A tyrosine, one of an adjacent pair on a helix, stood at the centre of the site on the UPF0147 protein ENI52_05330 from Thermoplasmata. The binder was a nanobody, numbered sequentially along its chain. All structures and binding effects here were computed, not measured.

Target: MKDEDLKKVFKMLDELSNDISVPRNIRRKAEEAKNILTGKEEPIDVRIASIISMFEELLSDPNIPTHGRTAIYYIISSLDSLTTS

Starting nanobody: QVQLQESGGGLVQAGGSLRLSCAVSGSSFSNSLFGWYRQAPGKQREFVASIFARTLRKYRDSVKGRFTISRDNAKNTVYLQMNSLKPEDTAVYYCNARVFTYDGGFSSSQYWGQGTQVTVSS

The predicted pose of the binder on its target:
Amino acid sequence: MKDEDLKKVFKMLDELSNDISVPRNIRRKAEEAKNILTGKEEPIDVRIASIISMFEELLSDPNIPTHGRTAIYYIISSLDSLTTS
Amino acid sequence: QVQLQESGGGLVQAGGSLRLSCAVSGSSFSNSLFGWYRQAPGKQREFVASIFARTLRKYRDSVKGRFTISRDNAKNTVYLQMNSLKPEDTAVYYCNARVFTYDGGFSSSQYWGQGTQVTVSS
Repeated sequence: MKDEDLKKVFKMLDELSNDISVPRNIRRKAEEAKNILTGKEEPIDVRIASIISMFEELLSDPNIPTHGRTAIYYIISSLDSLTTS
Repeated sequence: QVQLQESGGGLVQAGGSLRLSCAVSGSSFSNSLFGWYRQAPGKQREFVASIFARTLRKYRDSVKGRFTISRDNAKNTVYLQMNSLKPEDTAVYYCNARVFTYDGGFSSSQYWGQGTQVTVSS
């Protein structure tokens, strides 16, 4: 898992957390995801899985604006690509 | 760009099974939400099933337990296994892809296949 790939995901999360056009709960979850990603308490694959699970839960809300929903999907796909089988 | 080609439809008796395939070309398979939709004559197109990433799947309530969506990343193909078919499952089935991108921002584009006919006789 390359360090520059994690930095790219961090940038995406940072952009989402600062995007006032999306609901506050989504911005807050993006901020939480940034903290999880940079944390040191768990292995990186556990931290990535936690973020994916958190964002998948957000997708259950049918009222998320299209822009926010698109960002959530792309971030999940980017994180999933980092967890090789 | 992205092209979707469905196959595997046909005529089957009630209680039977079919497997639909959707061959995907022209896009990154991993960045896509894939779905199956169906439309019976005189009715609106309705959601059947979707798959995103490895394990995020959703189903229309009336097909849960009978239909299974899956994907084969090596073959760039999405499948719909349809078991215990009923006459009310008769429809044209469409493959759908929503392709997510990040280039200066988040965006997506949606693509449809031409459909494959499924007919379930009683």

That tyrosine was target Y74, beside Y73. Each design made substitutions in the template, the best nanobody so far.

## Design 1: F100V, Y102F, S108V

In CDR3, F100 lay against target T70, Y73 and Y74, Y102 touched M12 and Y74 and hydrogen-bonded to E15, and S108 grazed T70. The predicted affinity conferred by these substitutions trailed the template's by far. No reliable pose emerged. Losing a ring and a hydroxyl may both have mattered, but no substitution was isolated.

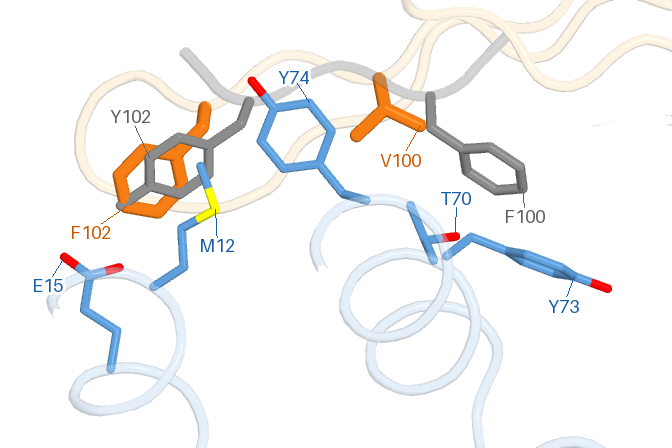
Y102F and F100V near target M12, E15, T70, Y73 and Y74, with old side chains gray, new ones orange and target residues blue. These views use one predicted model apiece and draw its polar contacts as dashes; the discussion ignores those that don't recur across predictions.

## Design 2: F106V

CDR3's F106 nestled among target M12, A71, Y74 and I75. With F106V, predicted binding weakened sharply. The nanobody could not be placed with confidence, probably because valine was too short to fill this hydrophobic patch.

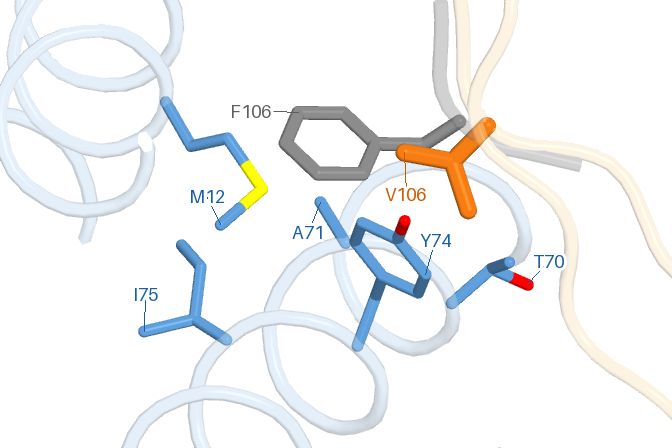
F106V with target M12, T70, A71, Y74 and I75.

## Design 3: S107N

S107 in CDR3 only brushed target T70. Once S107N was made, the modelled interaction was about as strong as the template's. Asparagine stayed just as peripheral and was not kept.

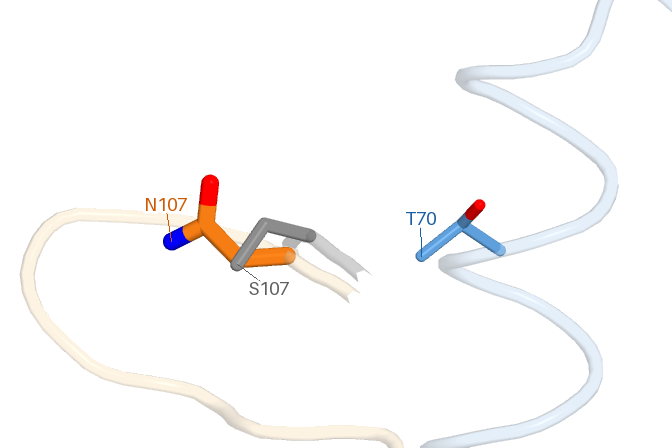
S107N beside target T70.

## Design 4: L56Y

L56 in CDR2 rested on target E56. With L56Y in place, the binder was predicted to underperform the template. Tyrosine only skimmed E56, L59 and Y73, apparently trading a snug fit for loose contacts.

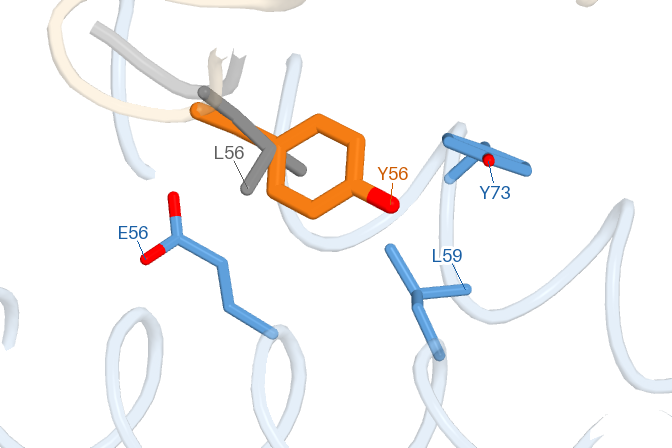
L56Y with target E56, L59 and Y73.

## Design 5: N31H

N31 in CDR1 hydrogen-bonded to target S77. Once N31H was in the sequence, predicted affinity was much higher. Histidine kept that bond and lay against Y74, S77 and S78, while binder T55 gained a hydrogen bond to target E56. A flat, polar ring likely suited this mix of tyrosine and serines. This design became the template.

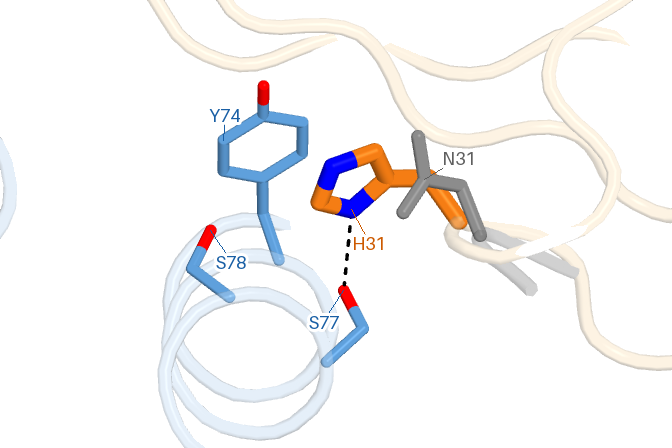
N31H with target Y74, S77 and S78.

## Design 6: L33I, R54S, F106S

L33 in CDR1 touched target Y73. R54 in CDR2 formed a salt bridge with target D80 and reached T83 and T84, while F106 covered its hydrophobic patch. The computed affinity conferred by the three substitutions fell short of the template's.

I33 still met Y73, and S54 hydrogen-bonded to D80 without the charge pairing. S106 bonded to the target's H67 backbone and touched T70 and A71, but left M12, Y74 and I75. Binder F100 and Y102 also lost some packing. Less hydrophobic burial would fit design 2, though the effects were not separable.

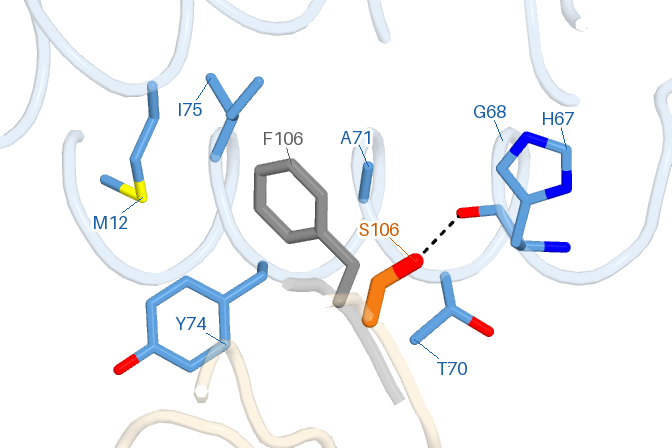
F106S with target M12, H67, T70, A71, Y74 and I75.

## Design 7: A53I

A53 in CDR2 touched target D80. With A53I, predicted binding improved. Isoleucine also reached I76 and S77, and the added nonpolar contact plausibly outweighed the loss of binder T55's hydrogen bond to target E56. The substitution joined N31H in the template.

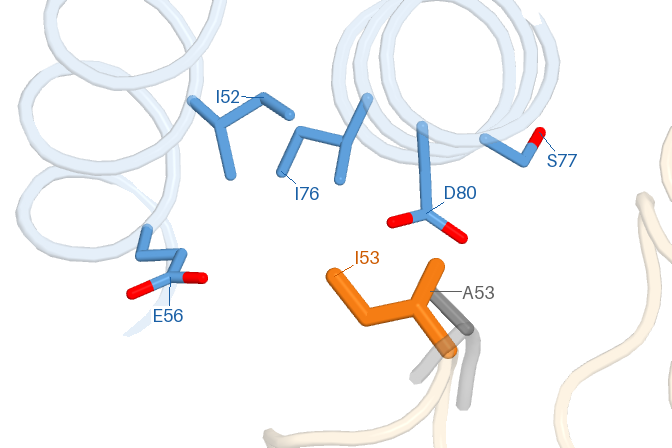
A53I with target I52, E56, I76, S77 and D80.

## Design 8: F52Y

F52 in CDR2 sat against target Y73, I76 and S77. Once F52Y was made, the modelled interaction was undermined. Tyrosine kept the packing and added hydrogen bonds to S77 and the Y73 backbone, so the contacts did not explain the loss. Burying a hydroxyl may have cost more than those bonds returned.

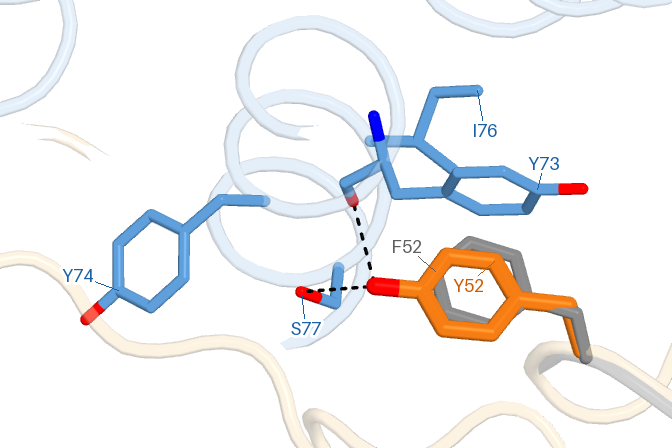
F52Y with target Y73, Y74, I76 and S77.

## Design 9: S28D, H31N, I53A

S28 in CDR1 had no lasting target contact, H31 met target Y74, S77 and S78, and I53 met I76, S77 and D80. With these substitutions in place, the binder was predicted to underperform the template badly. D28 touched nothing consistently, N31 retained only the S77 hydrogen bond, and A53 grazed D80. Undoing both earlier gains was the likely cause.

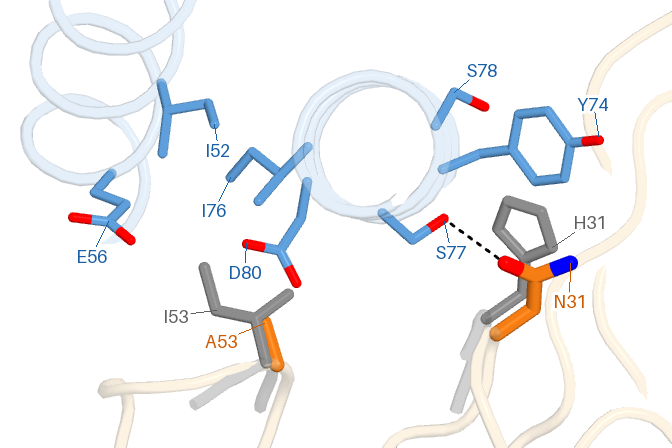
H31N and I53A with target Y74, I76, S77, S78 and D80.

## Design 10: S30T

S30 in CDR1 lightly touched target S77 and S81. Once S30T was in the sequence, expected affinity was essentially unchanged. Threonine made the same faint contacts, and binder R54 picked up target T84 to no evident benefit. The template stayed.

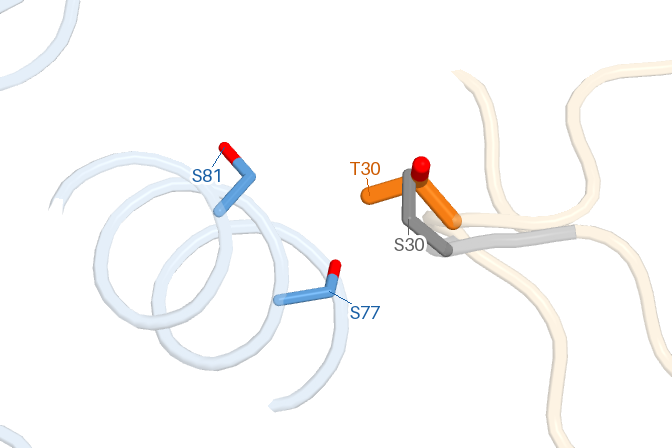
S30T near target S77 and S81.

## Design 11: S28D

S28 had no stable partner on the target. The predicted affinity conferred by S28D alone roughly equalled the template's. Aspartate found no partner either, suggesting that design 9's loss came from positions 31 and 53. It was not retained.

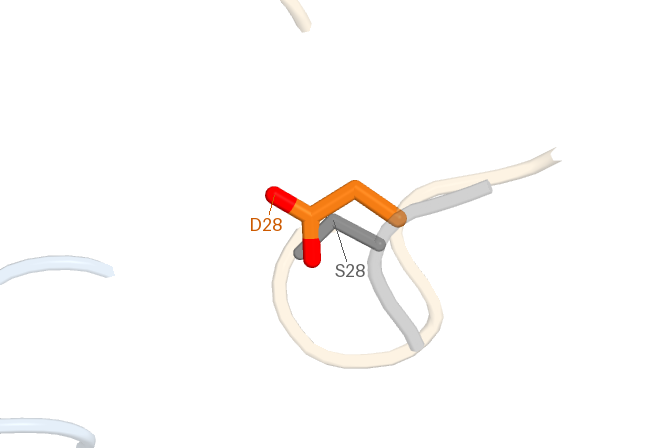
S28D, with no target residue close enough to draw.

## Design 12: F52L

F52 lay on target Y73, I76 and S77. With F52L, computed binding weakened. Leucine held Y73 and I76 but lost S77; binder I53 also let go of S77, and F106 of target I75. The smaller side chain may have loosened the fit in this template.

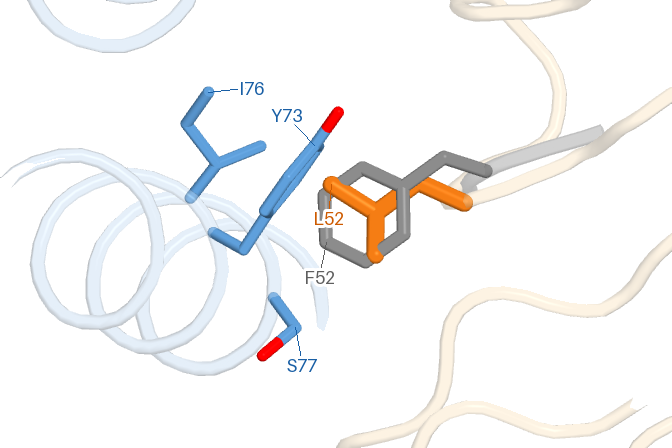
F52L with target Y73, I76 and S77.

## Design 13: H31N, F52L, T55R

H31 and F52 both touched target S77, with Y74 and Y73 among their respective partners, and T55 in CDR2 brushed target E56. Once these substitutions were made, the predicted interaction was severely undermined.

R55 formed salt bridges with E56 and D80, and L52 kept the phenylalanine's partners, but N31 touched only Y74. The new charge pairs apparently could not offset losing histidine, although T55R was never tested alone.

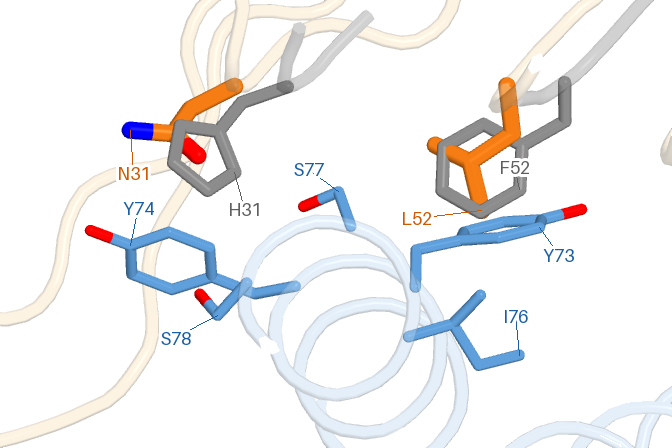
F52L and H31N with target Y73, Y74, I76, S77 and S78.

## Design 14: S30T, F52L, R98Q

S30 grazed target S77 and S81, F52 covered Y73, I76 and S77, and R98 in CDR3 made no persistent target contact. With all three substitutions in place, the binder was predicted to outperform the template, and replaced it.

The contacts did not explain the gain: T30 stayed marginal, Q98 stayed clear of the target, and the losses of design 12 recurred. Since S30T alone was neutral and F52L alone unfavorable, R98Q or the combination may have acted indirectly, perhaps through loop shape or charge.

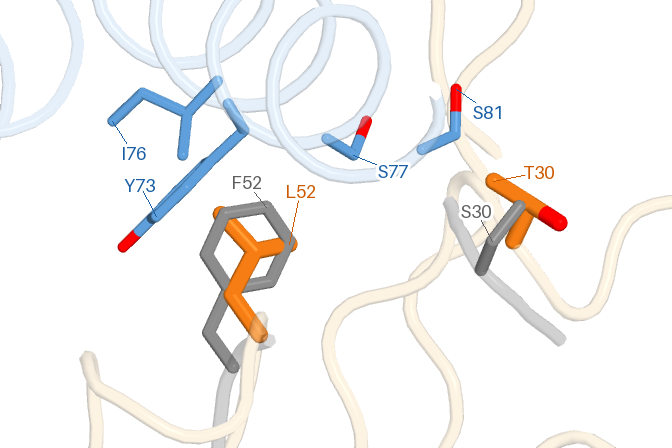
F52L and S30T with target Y73, I76, S77 and S81.

## Design 15: Q110D

Q110 in CDR3 made no regular contact with the target. Once Q110D was in the sequence, predicted affinity was about the same. Aspartate also stayed off the interface and was not adopted.

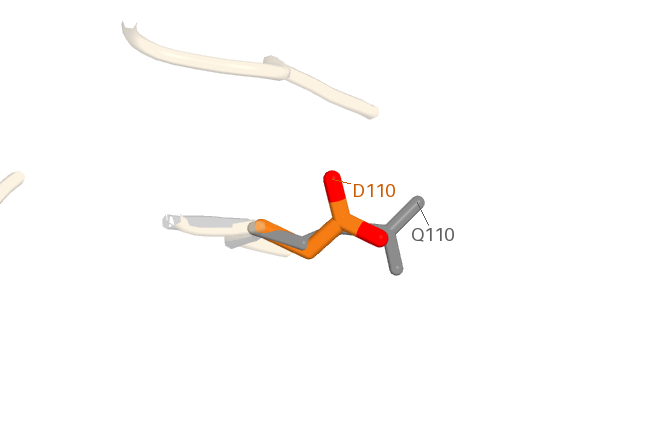
Q110D, with no target residue near enough to show.

## Design 16: D103G

D103 in CDR3 had no consistent target partner. The modelled affinity conferred by D103G was level with the template's. Glycine had none either, so the side chain seemed dispensable. The template was unchanged.

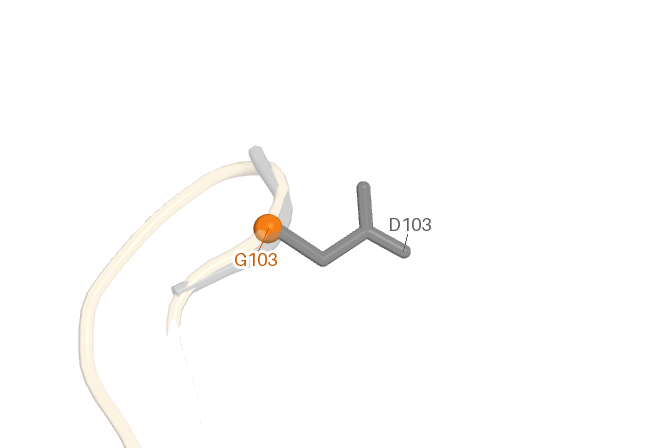
D103G, with no target residue within drawing range.

## Design 17: S28D

S28 still lacked a steady contact in the current template. With S28D, predicted binding held steady. Aspartate now grazed target Y74, and binder H31 moved its hydrogen bond from target S77 to S78, seemingly an even exchange. The substitution was not kept.

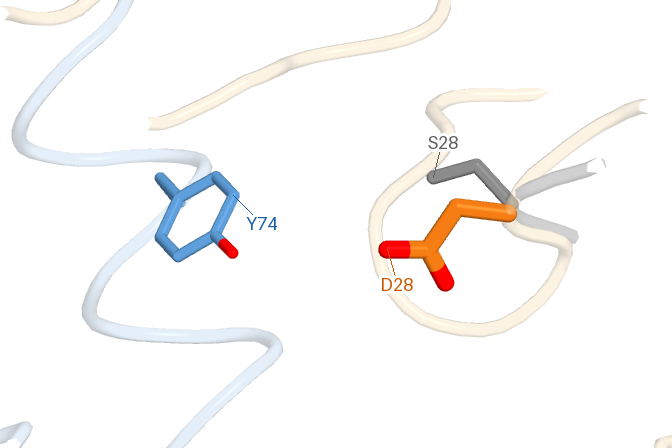
S28D near target Y74.

## What the predictions favored

Design 14 was the best overall, carrying S30T, N31H, F52L, A53I and R98Q. Its modelled interface was confident, and its predicted binding far exceeded the starting nanobody's.

Final nanobody: QVQLQESGGGLVQAGGSLRLSCAVSGSSFTHSLFGWYRQAPGKQREFVASILIRTLRKYRDSVKGRFTISRDNAKNTVYLQMNSLKPEDTAVYYCNAQVFTYDGGFSSSQYWGQGTQVTVSS

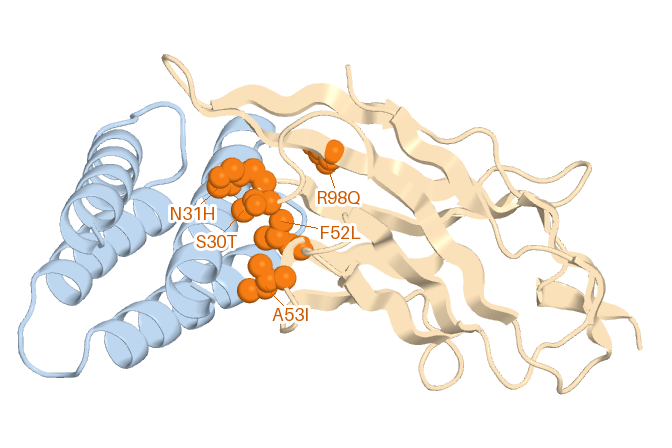
The final complex, with the target pale blue, the binder pale orange and side chains that differ from the start as orange spheres.

The predictions favored aromatic CDR3 residues around target Y74: F106 on the M12 and A71 patch, F100 against T70 and Y73, and Y102 bonding to E15. Of these, only F106 was tested alone. They also favored histidine at binder position 31, combining ring packing with a hydrogen bond to target S77, and isoleucine at 53, reaching target I76. Leucines at binder 33 and 56 covered target Y73 and E56. Position 52 suited a nonpolar side chain, with leucine ahead of phenylalanine only alongside S30T and R98Q.

The predictions argued against shrinking F106, reverting H31 or I53, and placing tyrosine at 52 or 56. Single substitutions at binder 28, 30, 103, 107 and 110 mattered little, and new hydrogen bonds or salt bridges did not rescue designs that gave up close packing.